The target is a PIN domain-containing protein from Oxalobacteraceae.

Target sequence: MSLVLFDSNILIDNLEGHAAAVIEIMHYRDAMISSITWVEIACKMDHAGVQRFKKFLADASIQVVHPDDDIMERAALIRGRSLKTPPKLPLLDCIIRATAEVHRRVVITRNPADFGGEGPMVRVPYEIVNGLAINIRPPAP

Starting nanobody, numbered sequentially along its chain: QLQLVESGGGLVQAGGSMRLSCAASRNIDNYVVGWHRQAPGKQRELVAKIAYDYTIYADSVKGRFTISRDNTKNTVYLQMNSLKVEDTAVYYCAAFSLIRLESYWGQGTQVTVSS

Computed backbone of the complex, before any changes:
């Protein structure tokens, strides 16, 4: 079973009740998210919601990873490359991508371009079109 | 509030079989429901979980344990075959709400596998 990092859109899809996101999230053990992703989700919640989110992450064994020096140095390299070769990657996305690269995690995302394209280290489990999950590719057993 | 009640635990000889049940106080169709276990002196670990028709098993139990659900009875089962002494633990049922970010745990049932 791969060690993964979930991009923000996968967690948001789960909160919106998409079964494909639920299946993707429940499949993996010891998954990570960036603290950038944590803030992105938590900023829309009241205090009780934040406590439920923390409990959910703990019970699902999802670790929140804060940027350290290695992550921020990698993020600077990613950002610098994107400034030279369009499209520019937003700074916060550079930190998320750097977190996955430093921790050698397969990124689970609906937007593989943010992570250098689909490949062995970047998995696209489904697409959302008009509010519906399509082209669903369940995780391998 | 959702209540979970485990049953079916007890003493069994190695190589034997046992079935655990987790009865929910209300509908659990939209929950991720699973079994976790905790052996003495060890951390609680996932055993199996089910959502919709999708199931996940810990490597240590794959091929020996089967999780299933009966939505008409709001009950989830763990069929444990080819039991080993290292399967000895307290087994907990857990249910995680998909969209409410809620989690519920049962009180646990002891499973003891004797050699």
């Amino acid at each position: 079973m791969s060690l993964v990092l979930f991009d923000s859109n996968i967690l948001i899809d789960n909160l919106e009740g998409h079964a494909a996101a639920v299946i993707e999230i429940m499949h993996y053990r010891d998954a990570m998210i960036s603290s950038i992703t944590w803030v992105e989700i938590a900023c829309k919640m009241d205090h009780a919601g934040v406590q439920r989110f923390k409990k959910f992450l703990a019970d699902a064994s999802i670790q929140v990873v804060h940027p350290d020096d290695d992550i921020m140095e990698r993020a600077a390299l990613i950002r610098g490359r994107s400034l030279k070769t369009p499209p520019k990657l937003p700074l916060l996305d550079c930190i998320i991508r750097a977190t996955a690269e430093v921790h050698r995690r397969v990124v689970i995302t609906r937007n593989p371009a943010d992570f250098g394209g689909e490949g062995p280290m970047v998995r696209v489990p489904y697409e959302i079109v008009n509010g519906l999950a399509i082209n669903i590719r369940p995780p391998a057993p | 509030q959702l209540q979970l009640v485990e049953s079916g635990g007890g003493l069994v000889q190695a190589g034997g079989s046992m079935r655990l049940s987790c009865a929910a106080s209300r509908n659990i169709d939209n929950y991720v429901v699973g079994w976790h276990r905790q052996a003495p002196g060890k951390q609680r670990e996932l055993v199996a979980k089910i959502a919709y028709d999708y199931t996940i098993y810990a490597d240590s139990v794959k091929g020996r344990f089967t999780i299933s659900r009966d939505n008409t009875k709001n009950t989830v089962y763990l069929q444990m075959n080819s039991l080993k002494v290292e399967d000895t633990a307290v087994y907990y049922c857990a249910a995680f709400s998909l969209i409410r970010l809620e989690s519920y745990w049962g009180q646990g049932t002891q499973v003891t596998v004797s050699s």

Every structure and outcome here is a computed prediction, with no experimental test behind it.

## Candidate 1: I56N

We begin in the binder's CDR2, where I56 rests against the target's M26 and H27, and change it to asparagine. Predicted affinity decreases sharply, and the starting design remains the running best. No reliable bound arrangement emerges, so we can only infer that a polar amide is a poor substitute for isoleucine's hydrophobic surface.

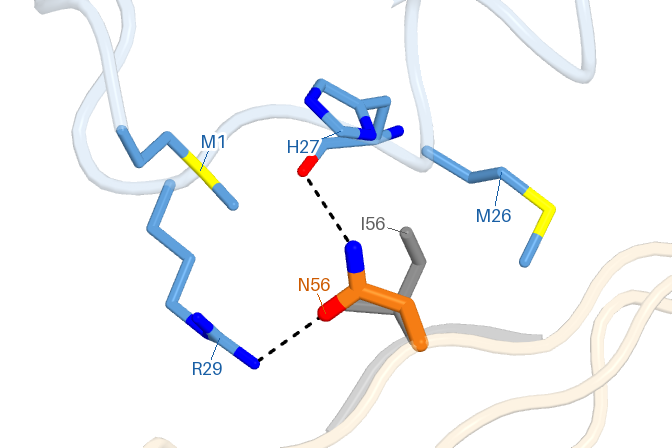
I56N near the target's M26 and H27, with the old side chain gray, the new one orange and target residues blue. In every panel, a dashed line is a polar contact in that particular model; some don't hold up in repeat predictions, and the text doesn't count them.

## Candidate 2: I56S

Now the same isoleucine, lying on the target's M26 and H27, becomes serine. This is predicted to be very damaging, and again the complex cannot be modelled with confidence. Both polar replacements suggest that the position needs nonpolar bulk, and I56 stays.

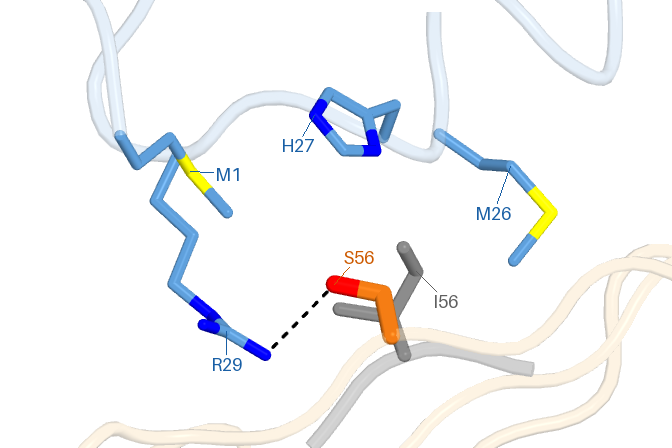
I56S beside target residues M1, M26, H27 and R29.

## Candidate 3: Y52R

Also in CDR2, Y52 covers the target's A19, V22 and I23. What happens with arginine here? Predicted binding is essentially unchanged, and the running best keeps its tyrosine. Arginine makes no lasting contact with the target, while the binder's framework residue L46 picks up the target's R29. Either the ring contributes little, or the new contact offsets its loss.

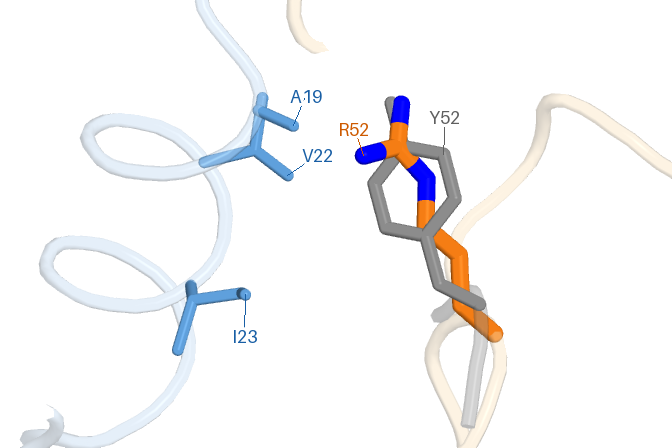
Y52R with the target's A19, V22 and I23.

## Candidate 4: K49I

The binder's K49, in CDR2, both leans on the target's M26 and hydrogen bonds to its backbone. With isoleucine in its place, predicted affinity is lower, so lysine stays. Isoleucine still touches that methionine, but its side chain cannot donate a hydrogen bond, which is the likely cost. Other contacts shift too: the binder's A51 leaves the methionine and its F96 reaches it.

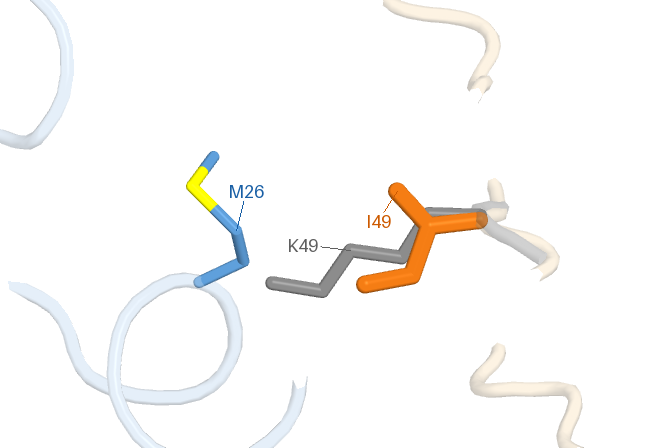
K49I at the target's M26, with the old binder laid onto the new pose.

## Candidate 5: I99P

Over in CDR3, I99 only grazes the target's N14, L15 and G17, and this candidate makes it proline. The change is predicted to be helpful and enters the running best. Proline settles against the target's G17 and V22, while the binder's L46 and F96 gain the target's R29 and A60, respectively. Proline restricts the backbone, so it may hold the loop in a shape that suits this surface.

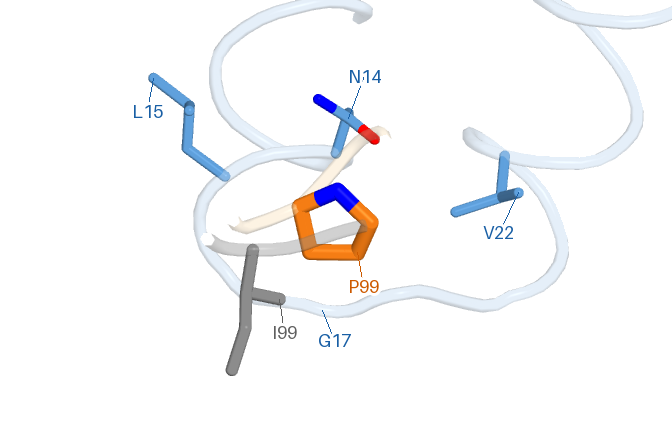
I99P among target residues N14, L15, G17 and V22.

## Candidate 6: L98F

Next door in CDR3, L98 contacts the target's V22, I25 and F56, and its backbone hydrogen bonds to the target's N14. Make it phenylalanine, and predicted affinity increases. The running best now carries I99P and L98F.

The ring meets the target's L11, N14, L15, I25 and F56. The binder's L101 also gains the target's M45 and R52, although the proline loses its new contacts. A larger hydrophobic side chain probably fills this space between helices more completely.

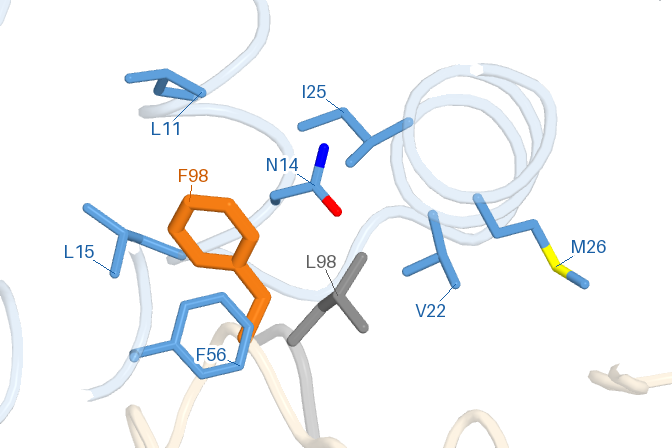
L98F with the target's L11, N14, L15, V22, I25 and F56.

## Candidate 7: A51L

Back in CDR2, A51 touches the target's M26 with just a methyl group, and here it becomes leucine. Predicted binding is improved, so A51L joins I99P and L98F in the running best.

Leucine contacts the same methionine, plausibly covering more of it. The binder's K49 adds a hydrogen bond to the backbone of the target's Y28. Its F98 gains the target's V22 and a backbone hydrogen bond to N14 while leaving L11, and its Y52 lets go of the target's A19 and V22. Some of the benefit may come from this resettling.

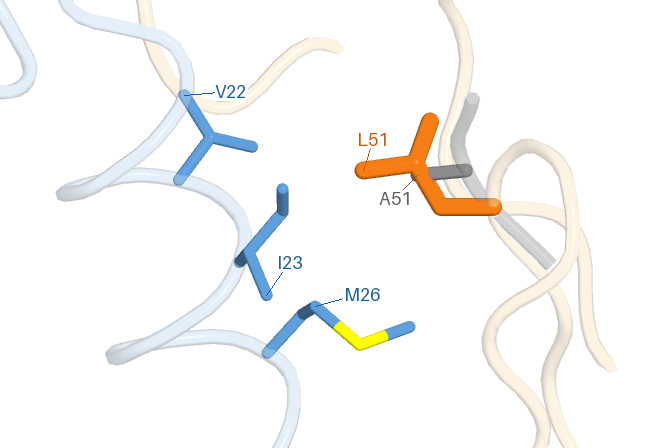
A51L beside the target's V22, I23 and M26.

## Candidate 8: S103K

The binder's S103, in CDR3, hydrogen bonds to the target's K55 and D59 and sits snugly against that aspartate. Suppose we put lysine there. Predicted affinity is far lower, and serine stays. You might expect a salt bridge to the aspartate, but there is no trustworthy pose to inspect. Perhaps lysine is too long for the space, or is repelled by the target's K55.

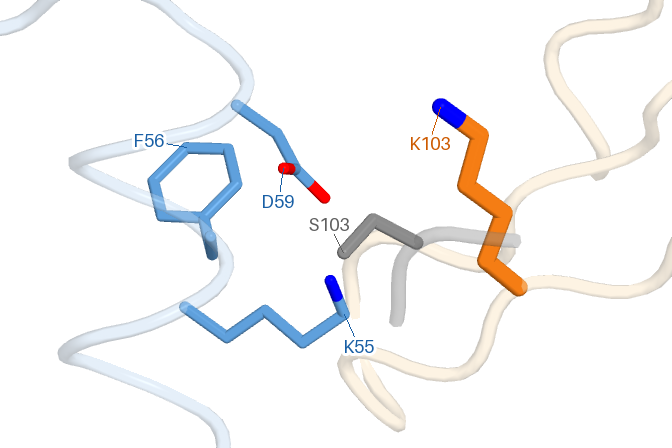
S103K near target residues K55, F56 and D59.

## Candidate 9: S103I

This time isoleucine replaces the serine that bonds to the target's K55 and D59. The change is predicted to be very harmful and is dropped. Isoleucine hardly reaches either partner, and the binder's F96 loses the target's D59 and A60. Taken with lysine, this suggests a need for a small side chain that can hydrogen bond.

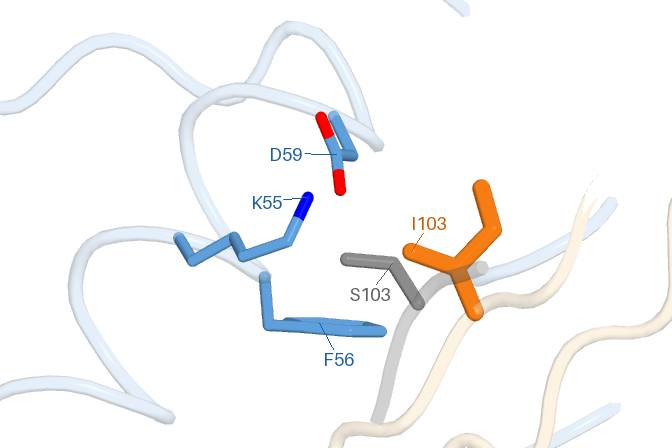
S103I with the target's K55, F56 and D59.

## Candidate 10: V32F

In CDR1, V32 is another binder residue resting on the target's M26. When it becomes phenylalanine, predicted binding is reduced, so valine stays. The ring still touches the methionine, but the binder's F96 loses the target's A60. Its F98 shifts toward the target's L11 and L15, giving up V22 and the hydrogen bond to N14. The extra bulk seems to nudge CDR3 out of place.

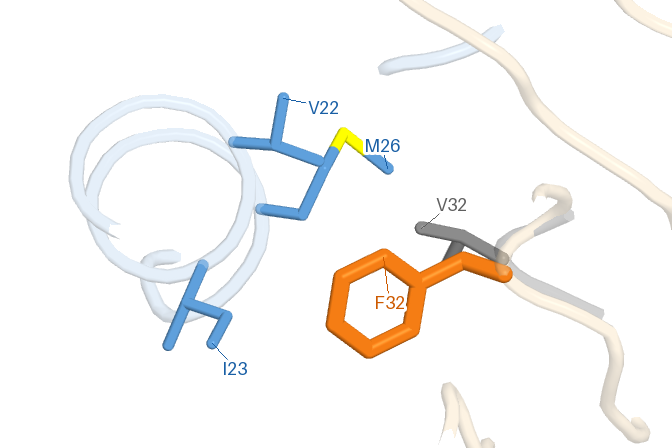
V32F next to the target's V22, I23 and M26.

## Candidate 11: L101Y

The binder's L101, in CDR3, nestles among the target's L15, F53 and F56. With tyrosine there, predicted affinity decreases, and the running best stands.

Tyrosine keeps those partners, adds the target's N14, I41 and M45, and hydrogen bonds to its N14 and L11 backbone. The binder's E102 even forms a salt bridge with the target's R52. However, the binder's P99 loses the target's G17 and V22, and its K49 loses the bond to the target's Y28. Accommodating the larger, more polar ring may cost more than the added contacts repay.

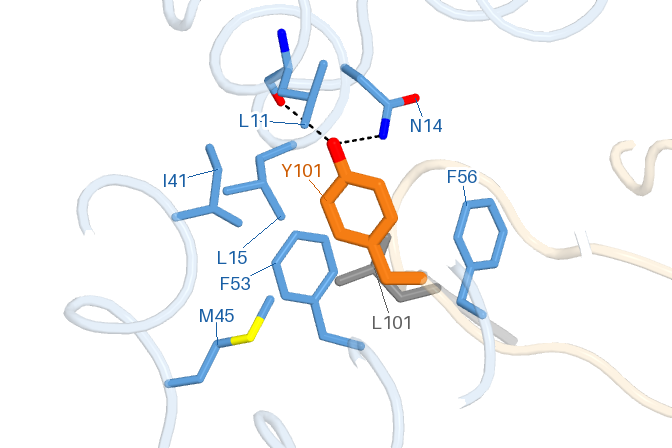
L101Y among target residues L11, N14, L15, I41, M45, F53 and F56.

## Candidate 12: L101D

Now aspartate replaces that leucine, beside the target's L15, F53 and F56. Predicted binding is greatly reduced, and the change is set aside. No dependable model of the complex results, but burying a charge among nonpolar side chains is usually expensive, and that is the probable reason.

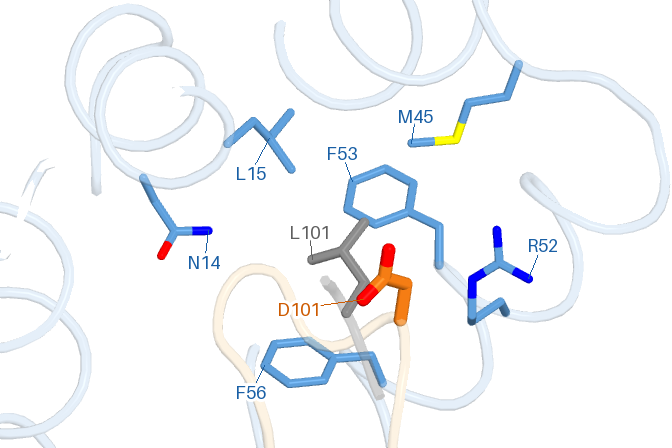
L101D laid onto the earlier design's pose, near the target's L15, F53 and F56.

## Candidate 13: L101I

What about exchanging the same leucine, on the target's L15, F53 and F56, for its isomer isoleucine? Predicted affinity is lower, so leucine stays. Isoleucine touches the same residues, and the contacts do not explain the difference. Branching closer to the backbone may simply fit less well.

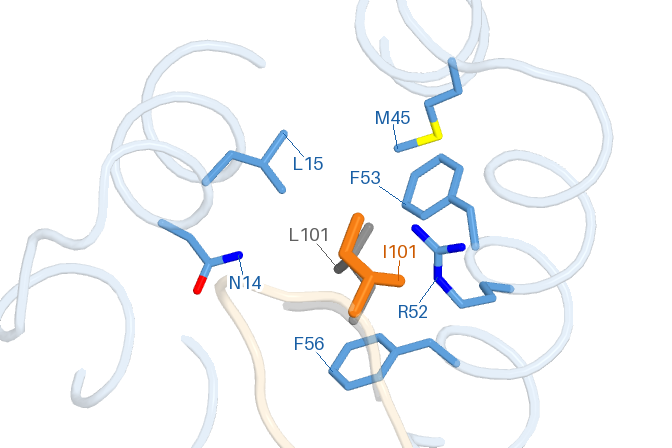
L101I with the target's L15, F53 and F56.

## Candidate 14: F98V

In the running best, F98 of CDR3 lies against the target's V22, I25, M26 and F56, with a backbone hydrogen bond to the target's N14. Changing it to valine is predicted to be highly damaging, and phenylalanine is retained.

Valine keeps the hydrogen bond and most partners but no longer reaches the methionine. The binder's K49 also loses the target's Y28, and its P99 loses the target's G17. Phenylalanine, leucine and valine together suggest that hydrophobic volume matters here.

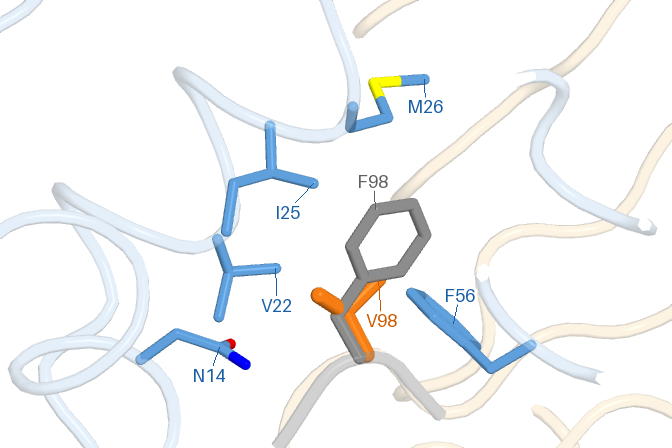
F98V with target residues N14, V22, I25, M26 and F56.

## Candidate 15: L101S

We return to the binder's L101, against the target's L15, F53 and F56, and make it serine. Predicted affinity decreases steeply, leaving the running best as it is. Serine touches both phenylalanines but not the target's L15, and the binder's K49 loses its bond to the target's Y28. A small polar residue probably leaves this hydrophobic patch underfilled.

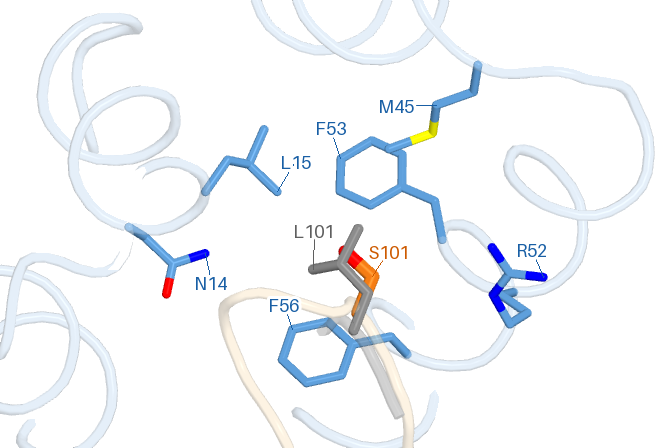
L101S beside the target's L15, F53 and F56.

## What this target wants

The best design overall is candidate 7, which carries I99P, L98F and A51L. Its predicted affinity is far higher than the starting design's, and its interface is modelled with confidence.

Its sequence: QLQLVESGGGLVQAGGSMRLSCAASRNIDNYVVGWHRQAPGKQRELVAKILYDYTIYADSVKGRFTISRDNTKNTVYLQMNSLKVEDTAVYYCAAFSFPRLESYWGQGTQVTVSS

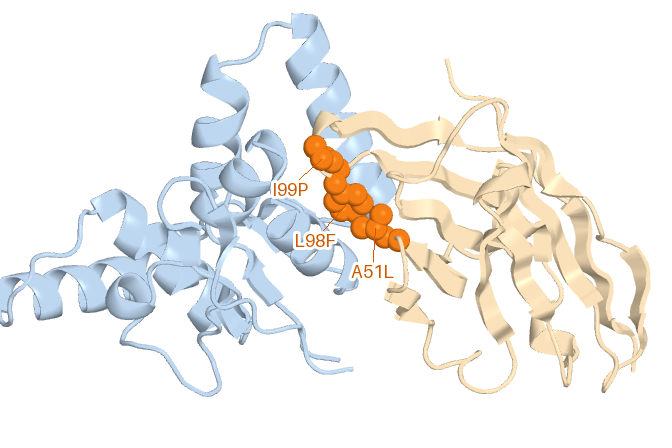
The whole final complex, with the target pale blue, the binder pale orange and the side chains from A51L, L98F and I99P as orange spheres.

The predictions favor a CDR3 that fits the target's hydrophobic helical surface closely. That means a large aromatic at binder position 98, against the target's V22, I25, M26 and F56, and proline at 99, against its G17 and V22. At binder position 101, facing the target's L15, F53 and F56, leucine beats every alternative tried, even isoleucine.

Around the target's M26 and H27, they favor aliphatic binder side chains: V32, L51 and I56. Polar anchors complete the interface, with the binder's K49 bonding to the backbone of the target's M26 and Y28, and its small S103 bonding to the target's K55 and D59. The binder's F96 and W105 also meet that aspartate, though neither is varied here, while its position 52 tolerates arginine.

The predictions argue against small polar residues at binder positions 56 and 101, a negative charge at 101, a smaller side chain at 98, extra bulk at 32, 101 or 103, and loss of the hydrogen bond donor at 49. On this target they appear to reward a side chain that fits its place without unsettling its neighbors, more than one that merely touches more residues.